# Designing a nanobody against YciE

The target is YciE, a bacterial ferritin-like metal-binding protein: MVGKDLLISWLNDAYGMENALIQVLEHQVKDAKDYPQEQIKIQEHLEQTRQHAQMVKECVESLGGSTSAMKTGMAKLFGQMQAVSTGAARDEMVKNALADCAAEHFEIASYSALIEAAQAAGEPQVAQVCQRILRDEEEMARWLQQNLPAVVQQTMTQVVKAR

The starting nanobody is: EVQLVESGGGLVQAGGSLGLSCSASGLTPSPYPAGWYRQAPGKQREFVARIFPDNIKFYADTVKGRFTISRDNAKNTVYLQMNSLKPEDTAVYYCSSHDNSNNDYWGQGTLVTVSS

The two are predicted to dock like this:
């Protein structure tokens, strides 16, 4: 009983986190218009993030809970991670990549905790759904880390040439 | 446009079995989550079963061990096999699904009546 209520509460937090990231990624797709490889990857992850939000919502409902429109803790933080879109930031793509790395690692930690909580609450099917999401987040985190040097090098090259 | 169509409802004696199906059109073929809910007269709609794209399955406690949800992706069809039926299972059964924009879709419902 108490463990199930806590699991539902933590799933709701993850739902809010995913919805906040959808808004961030929608902005970042537009920011990446001149970086076609990055834009494609961000768009793919946006679609994944939408699917993850829906999967978490379905878990909450399957446990007899309801999802909340109210954003909490880290969901509010992620909602404020939006990139500056004024066109003045010459390092916008690097800043977006750093923000995305931080977000992915928080998601990895969040779903790792949810897997343990679901198992402890006797809800192994919830743990399985969270494991599916976790694999996607780990893949994206690896891609971001591997791609970061290229984004930095392109940004530095453009700044040097603009002198 | 999205359309969900249930079939298979009817009258059955307690202890009997009945299979429901839900055909989807206008949705991207599975792997979106799909589910079954039911509503008895004068009661709130309640969750029965859900299947996720990778075949992870959830059941309400009241139906565990008696009902089985399954999916045929080639036919865009989700099934609910109901065994060991009880009069308490009498309800209108609804199929539901969602799209990536968090829009909910529901079928028209199919009546299942379990007589004693």
């Amino acid at each position: 009983m108490v463990g199930k209520d806590l699991l539902i509460s933590w799933l709701n937090d993850a739902y809010g986190m995913e919805n906040a990231l959808i808004q961030v990624l929608e902005h970042q797709v537009k920011d990446a218009k001149d970086y076609p490889q990055e834009q494609i990857k961000i768009q793919e992850h946006l679609e994944q993030t939408r699917q993850h939000a829906q999967m978490v919502k379905e878990c909450v409902e399957s446990l007899g809970g309801s999802t909340s429109a109210m954003k909490t803790g880290m969901a509010k933080l992620f909602g404020q991670m939006q990139a500056v879109s004024t066109g003045a930031a010459r390092d916008e793509m690097v800043k977006n990549a750093l923000a995305d790395c931080a977000a992915e690692h928080f998601e990895i930690a969040s779903y790792s905790a949810l897997i343990e909580a679901a198992q402890a609450a006797g809800e192994p099917q919830v743990a399985q759904v969270c494991q599916r999401i976790l694999r996607d987040e780990e893949e994206m985190a690896r891609w971001l880390q591997q791609n970061l040097p290229a984004v930095v090098q392109q940004t530095m090259t453009q700044v040097v040439k603009a002198r | 446009e999205v359309q969900l169509v249930e079939s298979g409802g009817g009258l059955v004696q307690a202890g009997g079995s009945l299979g429901l199906s839900c055909s989807a059109s206008g949705l991207t073929p599975s792997p979106y989550p799909a589910g079954w809910y039911r509503q008895a007269p004068g009661k709130q709609r309640e969750f029965v079963a859900r299947i996720f794209p990778d075949n992870i399955k959830f059941y309400a406690d009241t139906v565990k061990g008696r009902f089985t949800i399954s999916r045929d992706n080639a036919k865009n069809t989700v099934y609910l096999q109901m065994n060991s039926l009880k009069p308490e299972d009498t309800a209108v059964y609804y199929c539901s699904s969602h799209d990536n924009s968090n829009n909910d879709y529901w079928g028209q419902g199919t009546l299942v009546t379990v007589s004693s």

The site is mostly helical, including target residues E47 to L63 and Q125 to R135. Numbering is sequential along each chain, not an antibody scheme. All structures are computed, and every statement about binding is a prediction from a modeled interface, not a measurement.

Each mutant is built on the best design so far, the template, and compared with it. The starting template has no reliable pose on YciE.

## The three CDR loops

The first mutant pairs P33L in CDR1 with F52G in CDR2, and is predicted to bind more weakly. Losing a proline and gaining a glycine could loosen both loops, but neither design docks convincingly, so there are no contacts to check.

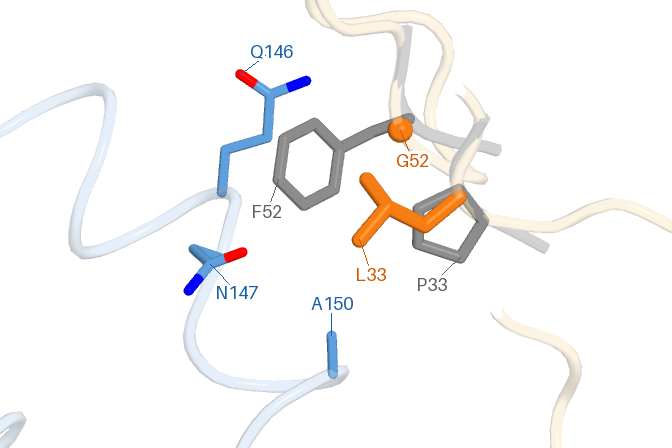
P33L and F52G near target Q146, N147 and A150, with the old binder overlaid on the new pose, old side chains gray, new ones orange and target residues blue. These views use one predicted model apiece and draw its polar contacts as dashes; the description keeps to bonds found in a majority of the models.

P53Q in CDR2 with D104G in CDR3 is also predicted to bind more weakly. One edit frees the backbone and the other removes a charge, but the pose stays uncertain and neither can be singled out.

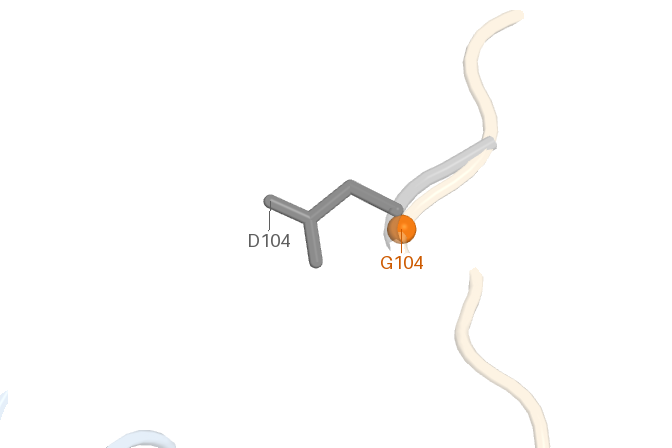
D104G, with the old binder overlaid on the new pose and no target residue close enough to draw.

With I56R in CDR2, the nanobody is predicted to bind more weakly. A branched hydrophobic side chain becomes long and cationic, with no dependable pose to explain the loss.

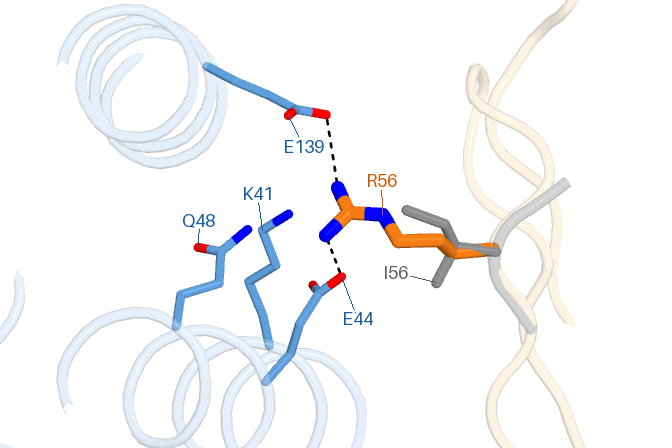
I56R near target K41, E44, Q48 and E139, with the old binder overlaid on the new pose.

P53L in CDR2 leaves predicted binding about the same. Leucine keeps the position nonpolar, and the placement remains unresolved.

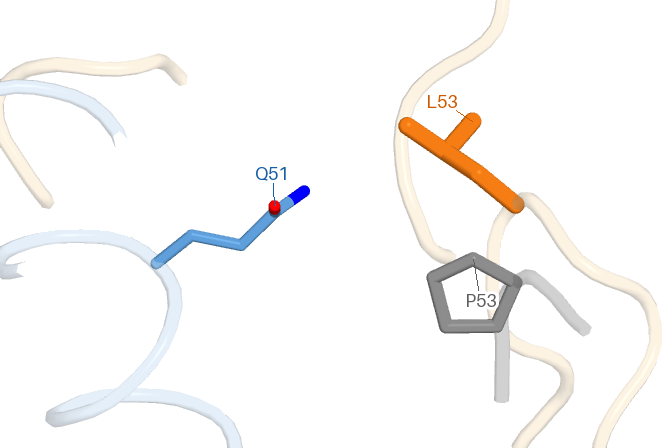
P53L beside target Q51.

Next door, D54L is predicted to bind more weakly. It removes a negative charge from CDR2, though again no trustworthy contacts show why that matters. None of these edits is kept.

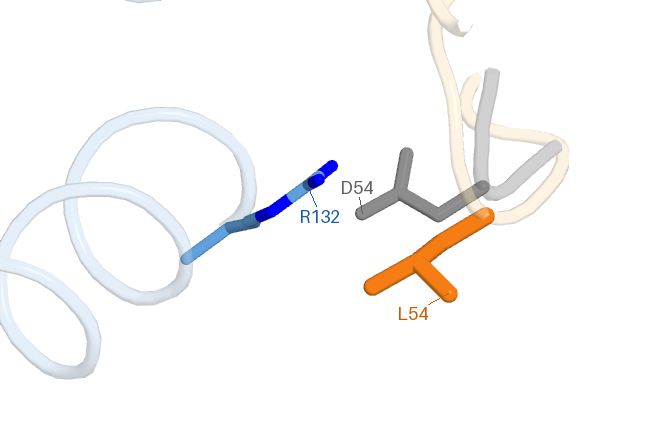
D54L beside target R132.

## CDR2 and CDR3 against the helices

The mutant combining F58L in CDR2 with S101E in CDR3 is predicted to bind far more tightly. A well-defined pose appears, with binder L58 nestled against target E58, C59, S62 and Q125. Leucine may fit between these helices better than a bulky, flat phenyl ring.

Binder E101 makes no lasting contact, which points toward leucine as the cause, although the edits are not tested separately. Both enter the template.

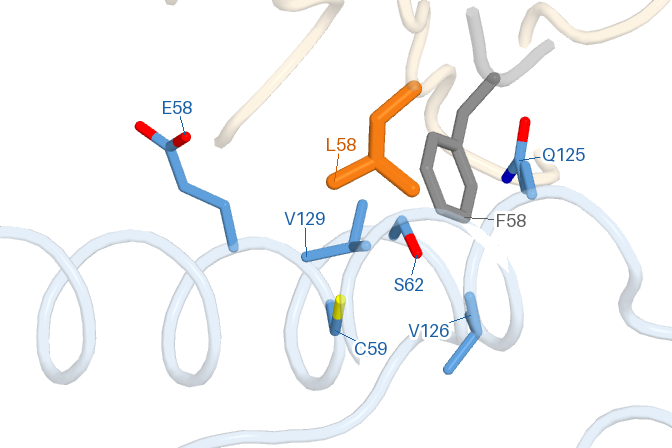
F58L among target E58, C59, S62, Q125, V126 and V129.

L58Q in CDR2 together with N102H in CDR3 is predicted to bind far more weakly. In the template, L58 fills its spot between the helices and N102 rests against target R50. The mutant loses its defined pose, and either the polar amide or the larger histidine could be responsible.

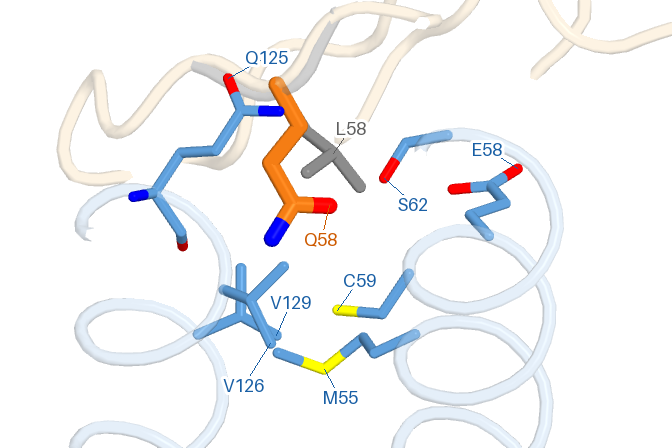
L58Q overlaid on the template's pose, among target M55, E58, C59, S62, Q125, V126 and V129.

For D54S and Y59E, both in CDR2, predicted binding is essentially unchanged. Binder D54 forms a salt bridge with target R132, which serine only grazes. E59 keeps the tyrosine's backbone hydrogen bond to target Q125 and adds another bond to that residue, while binder E101 now sits near the like-charged target E47. Gains and losses may cancel, and the template stays.

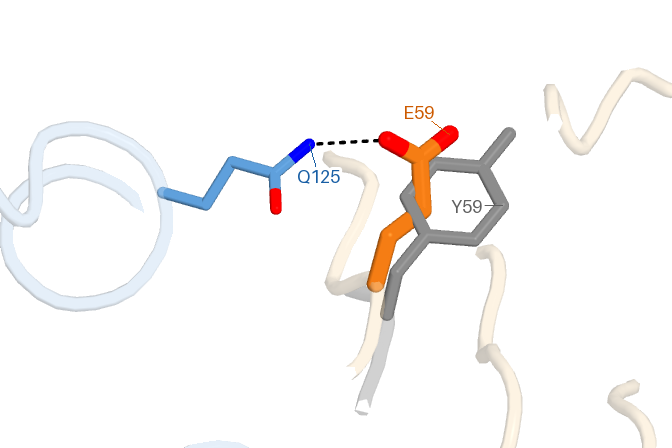
Y59E beside target Q125.

H98R in CDR3 is predicted to bind more tightly. Histidine simply lies against target Q54, whereas arginine keeps that packing and adds a hydrogen bond, plausibly through its longer reach and multiple donors. Binder D54 also gains a salt bridge to target R135, so the benefit may not all be local. R98 joins the template.

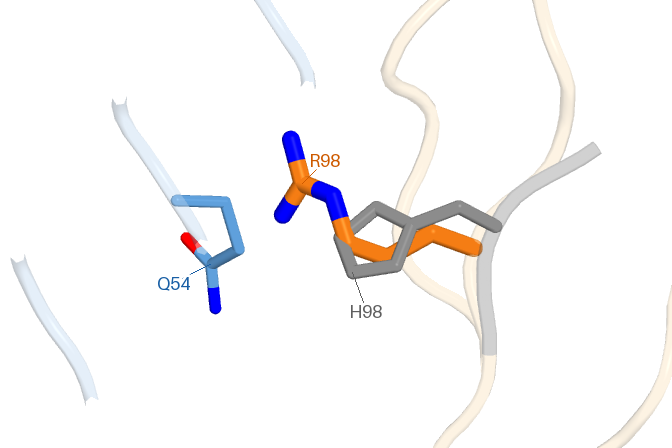
H98R beside target Q54.

## Around target E58, Q54 and E47

Combining R50D in CDR2 with R98L in CDR3 gives a mutant predicted to bind far more weakly, with no reliable pose. Binder R50 normally lies against target E58 and forms a salt bridge with it, so aspartate would put acid beside acid. Leucine's side chain cannot replace R98's hydrogen bond to target Q54. Either loss could contribute.

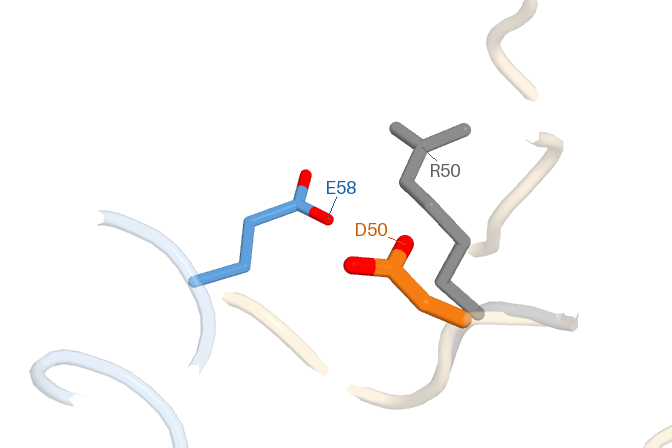
R50D overlaid on the template's pose, beside target E58.

N100R in CDR3 is predicted to bind about as tightly as the template. Asparagine only brushes target E47, while arginine forms a salt bridge with it. An ion pair at the edge of an interface may barely repay the cost of shedding water and ordering a long side chain. The edit is not kept.

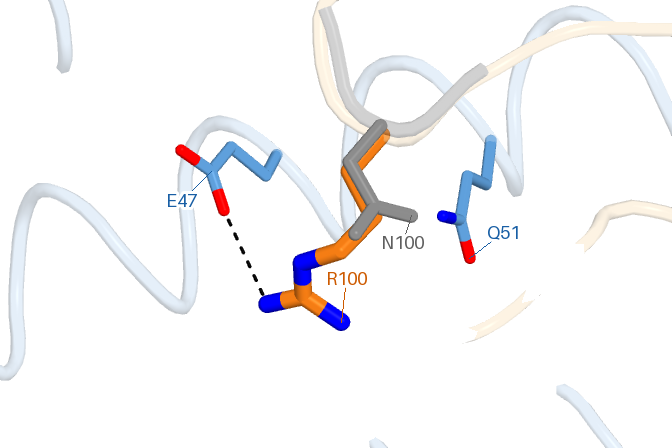
N100R near target E47 and Q51.

## Between the helices, near target C59 and Q125

L58Q alone in CDR2 is predicted to bind far more weakly. Leucine's packing against target E58, C59, S62 and Q125 gives way to an uncertain pose, so this edit does the damage even without N102H. Glutamine is close to leucine in size, suggesting that the spot needs a nonpolar surface as well as a good fit.

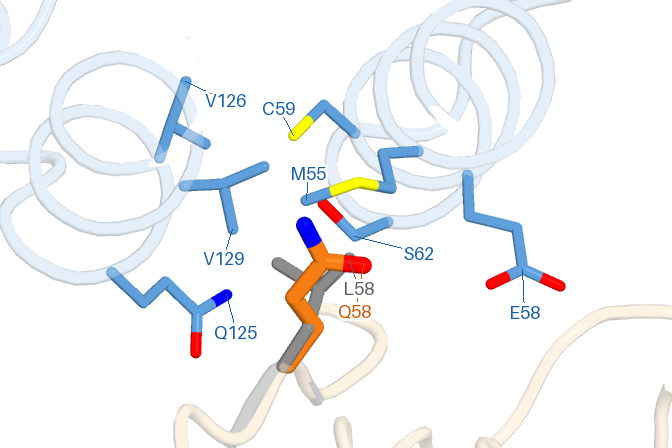
L58Q overlaid on the template's pose, with target M55, E58, C59, S62, Q125, V126 and V129 around it.

The CDR2 pair R50E and L58E is likewise predicted to bind far more weakly, and no longer docks convincingly. Both original side chains contact target E58, so the mutant would bring two carboxylates toward a third while sacrificing a salt bridge and the leucine's packing. Their separate costs are unknown.

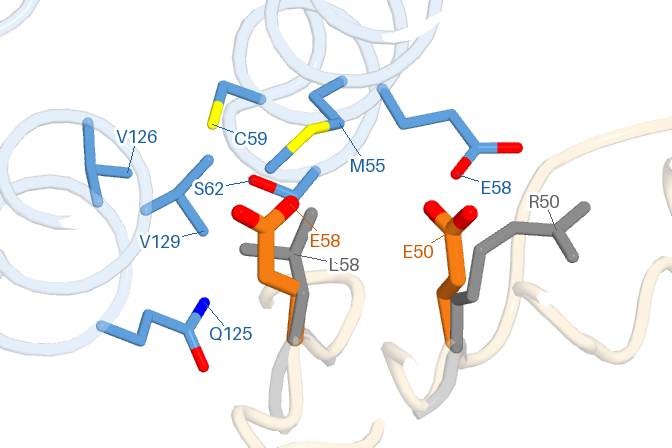
R50E and L58E overlaid on the template's pose, near target M55, E58, C59, S62, Q125, V126 and V129.

## The edges of the interface

Y59L in CDR2 with N100K in CDR3 makes little difference to predicted binding. Leucine retains the backbone hydrogen bond to target Q125, as glutamate did, consistent with a contact that needs no particular side chain. Lysine only skims target E47 and Q51, and binder D54 loses its bridge to target R135. Neither edit is kept.

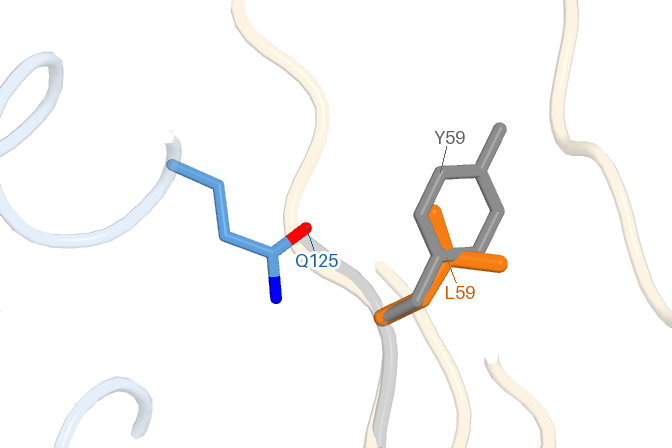
Y59L beside target Q125.

With N102V in CDR3, predicted binding again holds level. Valine extends asparagine's packing on target R50 to Q51 and Q54. Meanwhile, binder R98 trades its hydrogen bond to target Q54 for a salt bridge to target E58, and binder D54 loses its link to target R135. The contacts seem to be reshuffled without net gain, and the template stays.

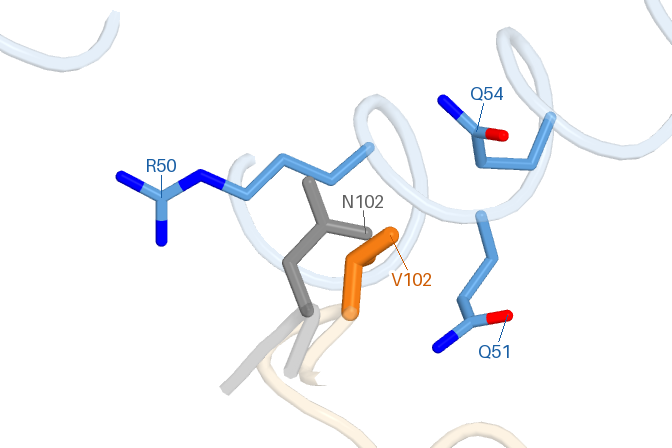
N102V against target R50, Q51 and Q54.

## The whole interface

The best design carries F58L, H98R and S101E, and is predicted to bind far more tightly than the start, in a well-defined pose: EVQLVESGGGLVQAGGSLGLSCSASGLTPSPYPAGWYRQAPGKQREFVARIFPDNIKLYADTVKGRFTISRDNAKNTVYLQMNSLKPEDTAVYYCSSRDNENNDYWGQGTLVTVSS

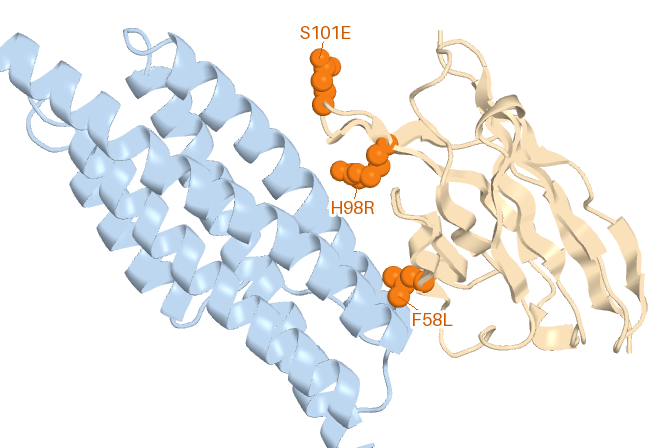
The final complex, with the target pale blue, the binder pale orange and the changed side chains as orange spheres.

The predictions favor a compact, nonpolar side chain at binder position 58, set against target C59 and its neighbors. Leucine suits it, glutamine does not, and the designs with phenylalanine or glutamate there all lack a reliable pose. Binder F52 adds packing on target M55 and V129, and I56 on Q128 and R132.

Around that core, the models favor complementary polar groups: binder R50 against target E58, R98 against Q54, and D54 near R132 and R135, although D54 appears replaceable when paired with Y59E. The framework, untested by edits, also takes part. Y37 hydrogen-bonds to target E58 and E61, F47 lies against E58 and S62, and D61 and K64 pair with target K4 and E123, respectively.

Binder positions 59, 100 and 102 tolerate several side chains, but extra contacts there bring no predicted gain. The predictions argue most strongly against a polar residue at binder position 58 and, from paired edits only, against acids facing target E58.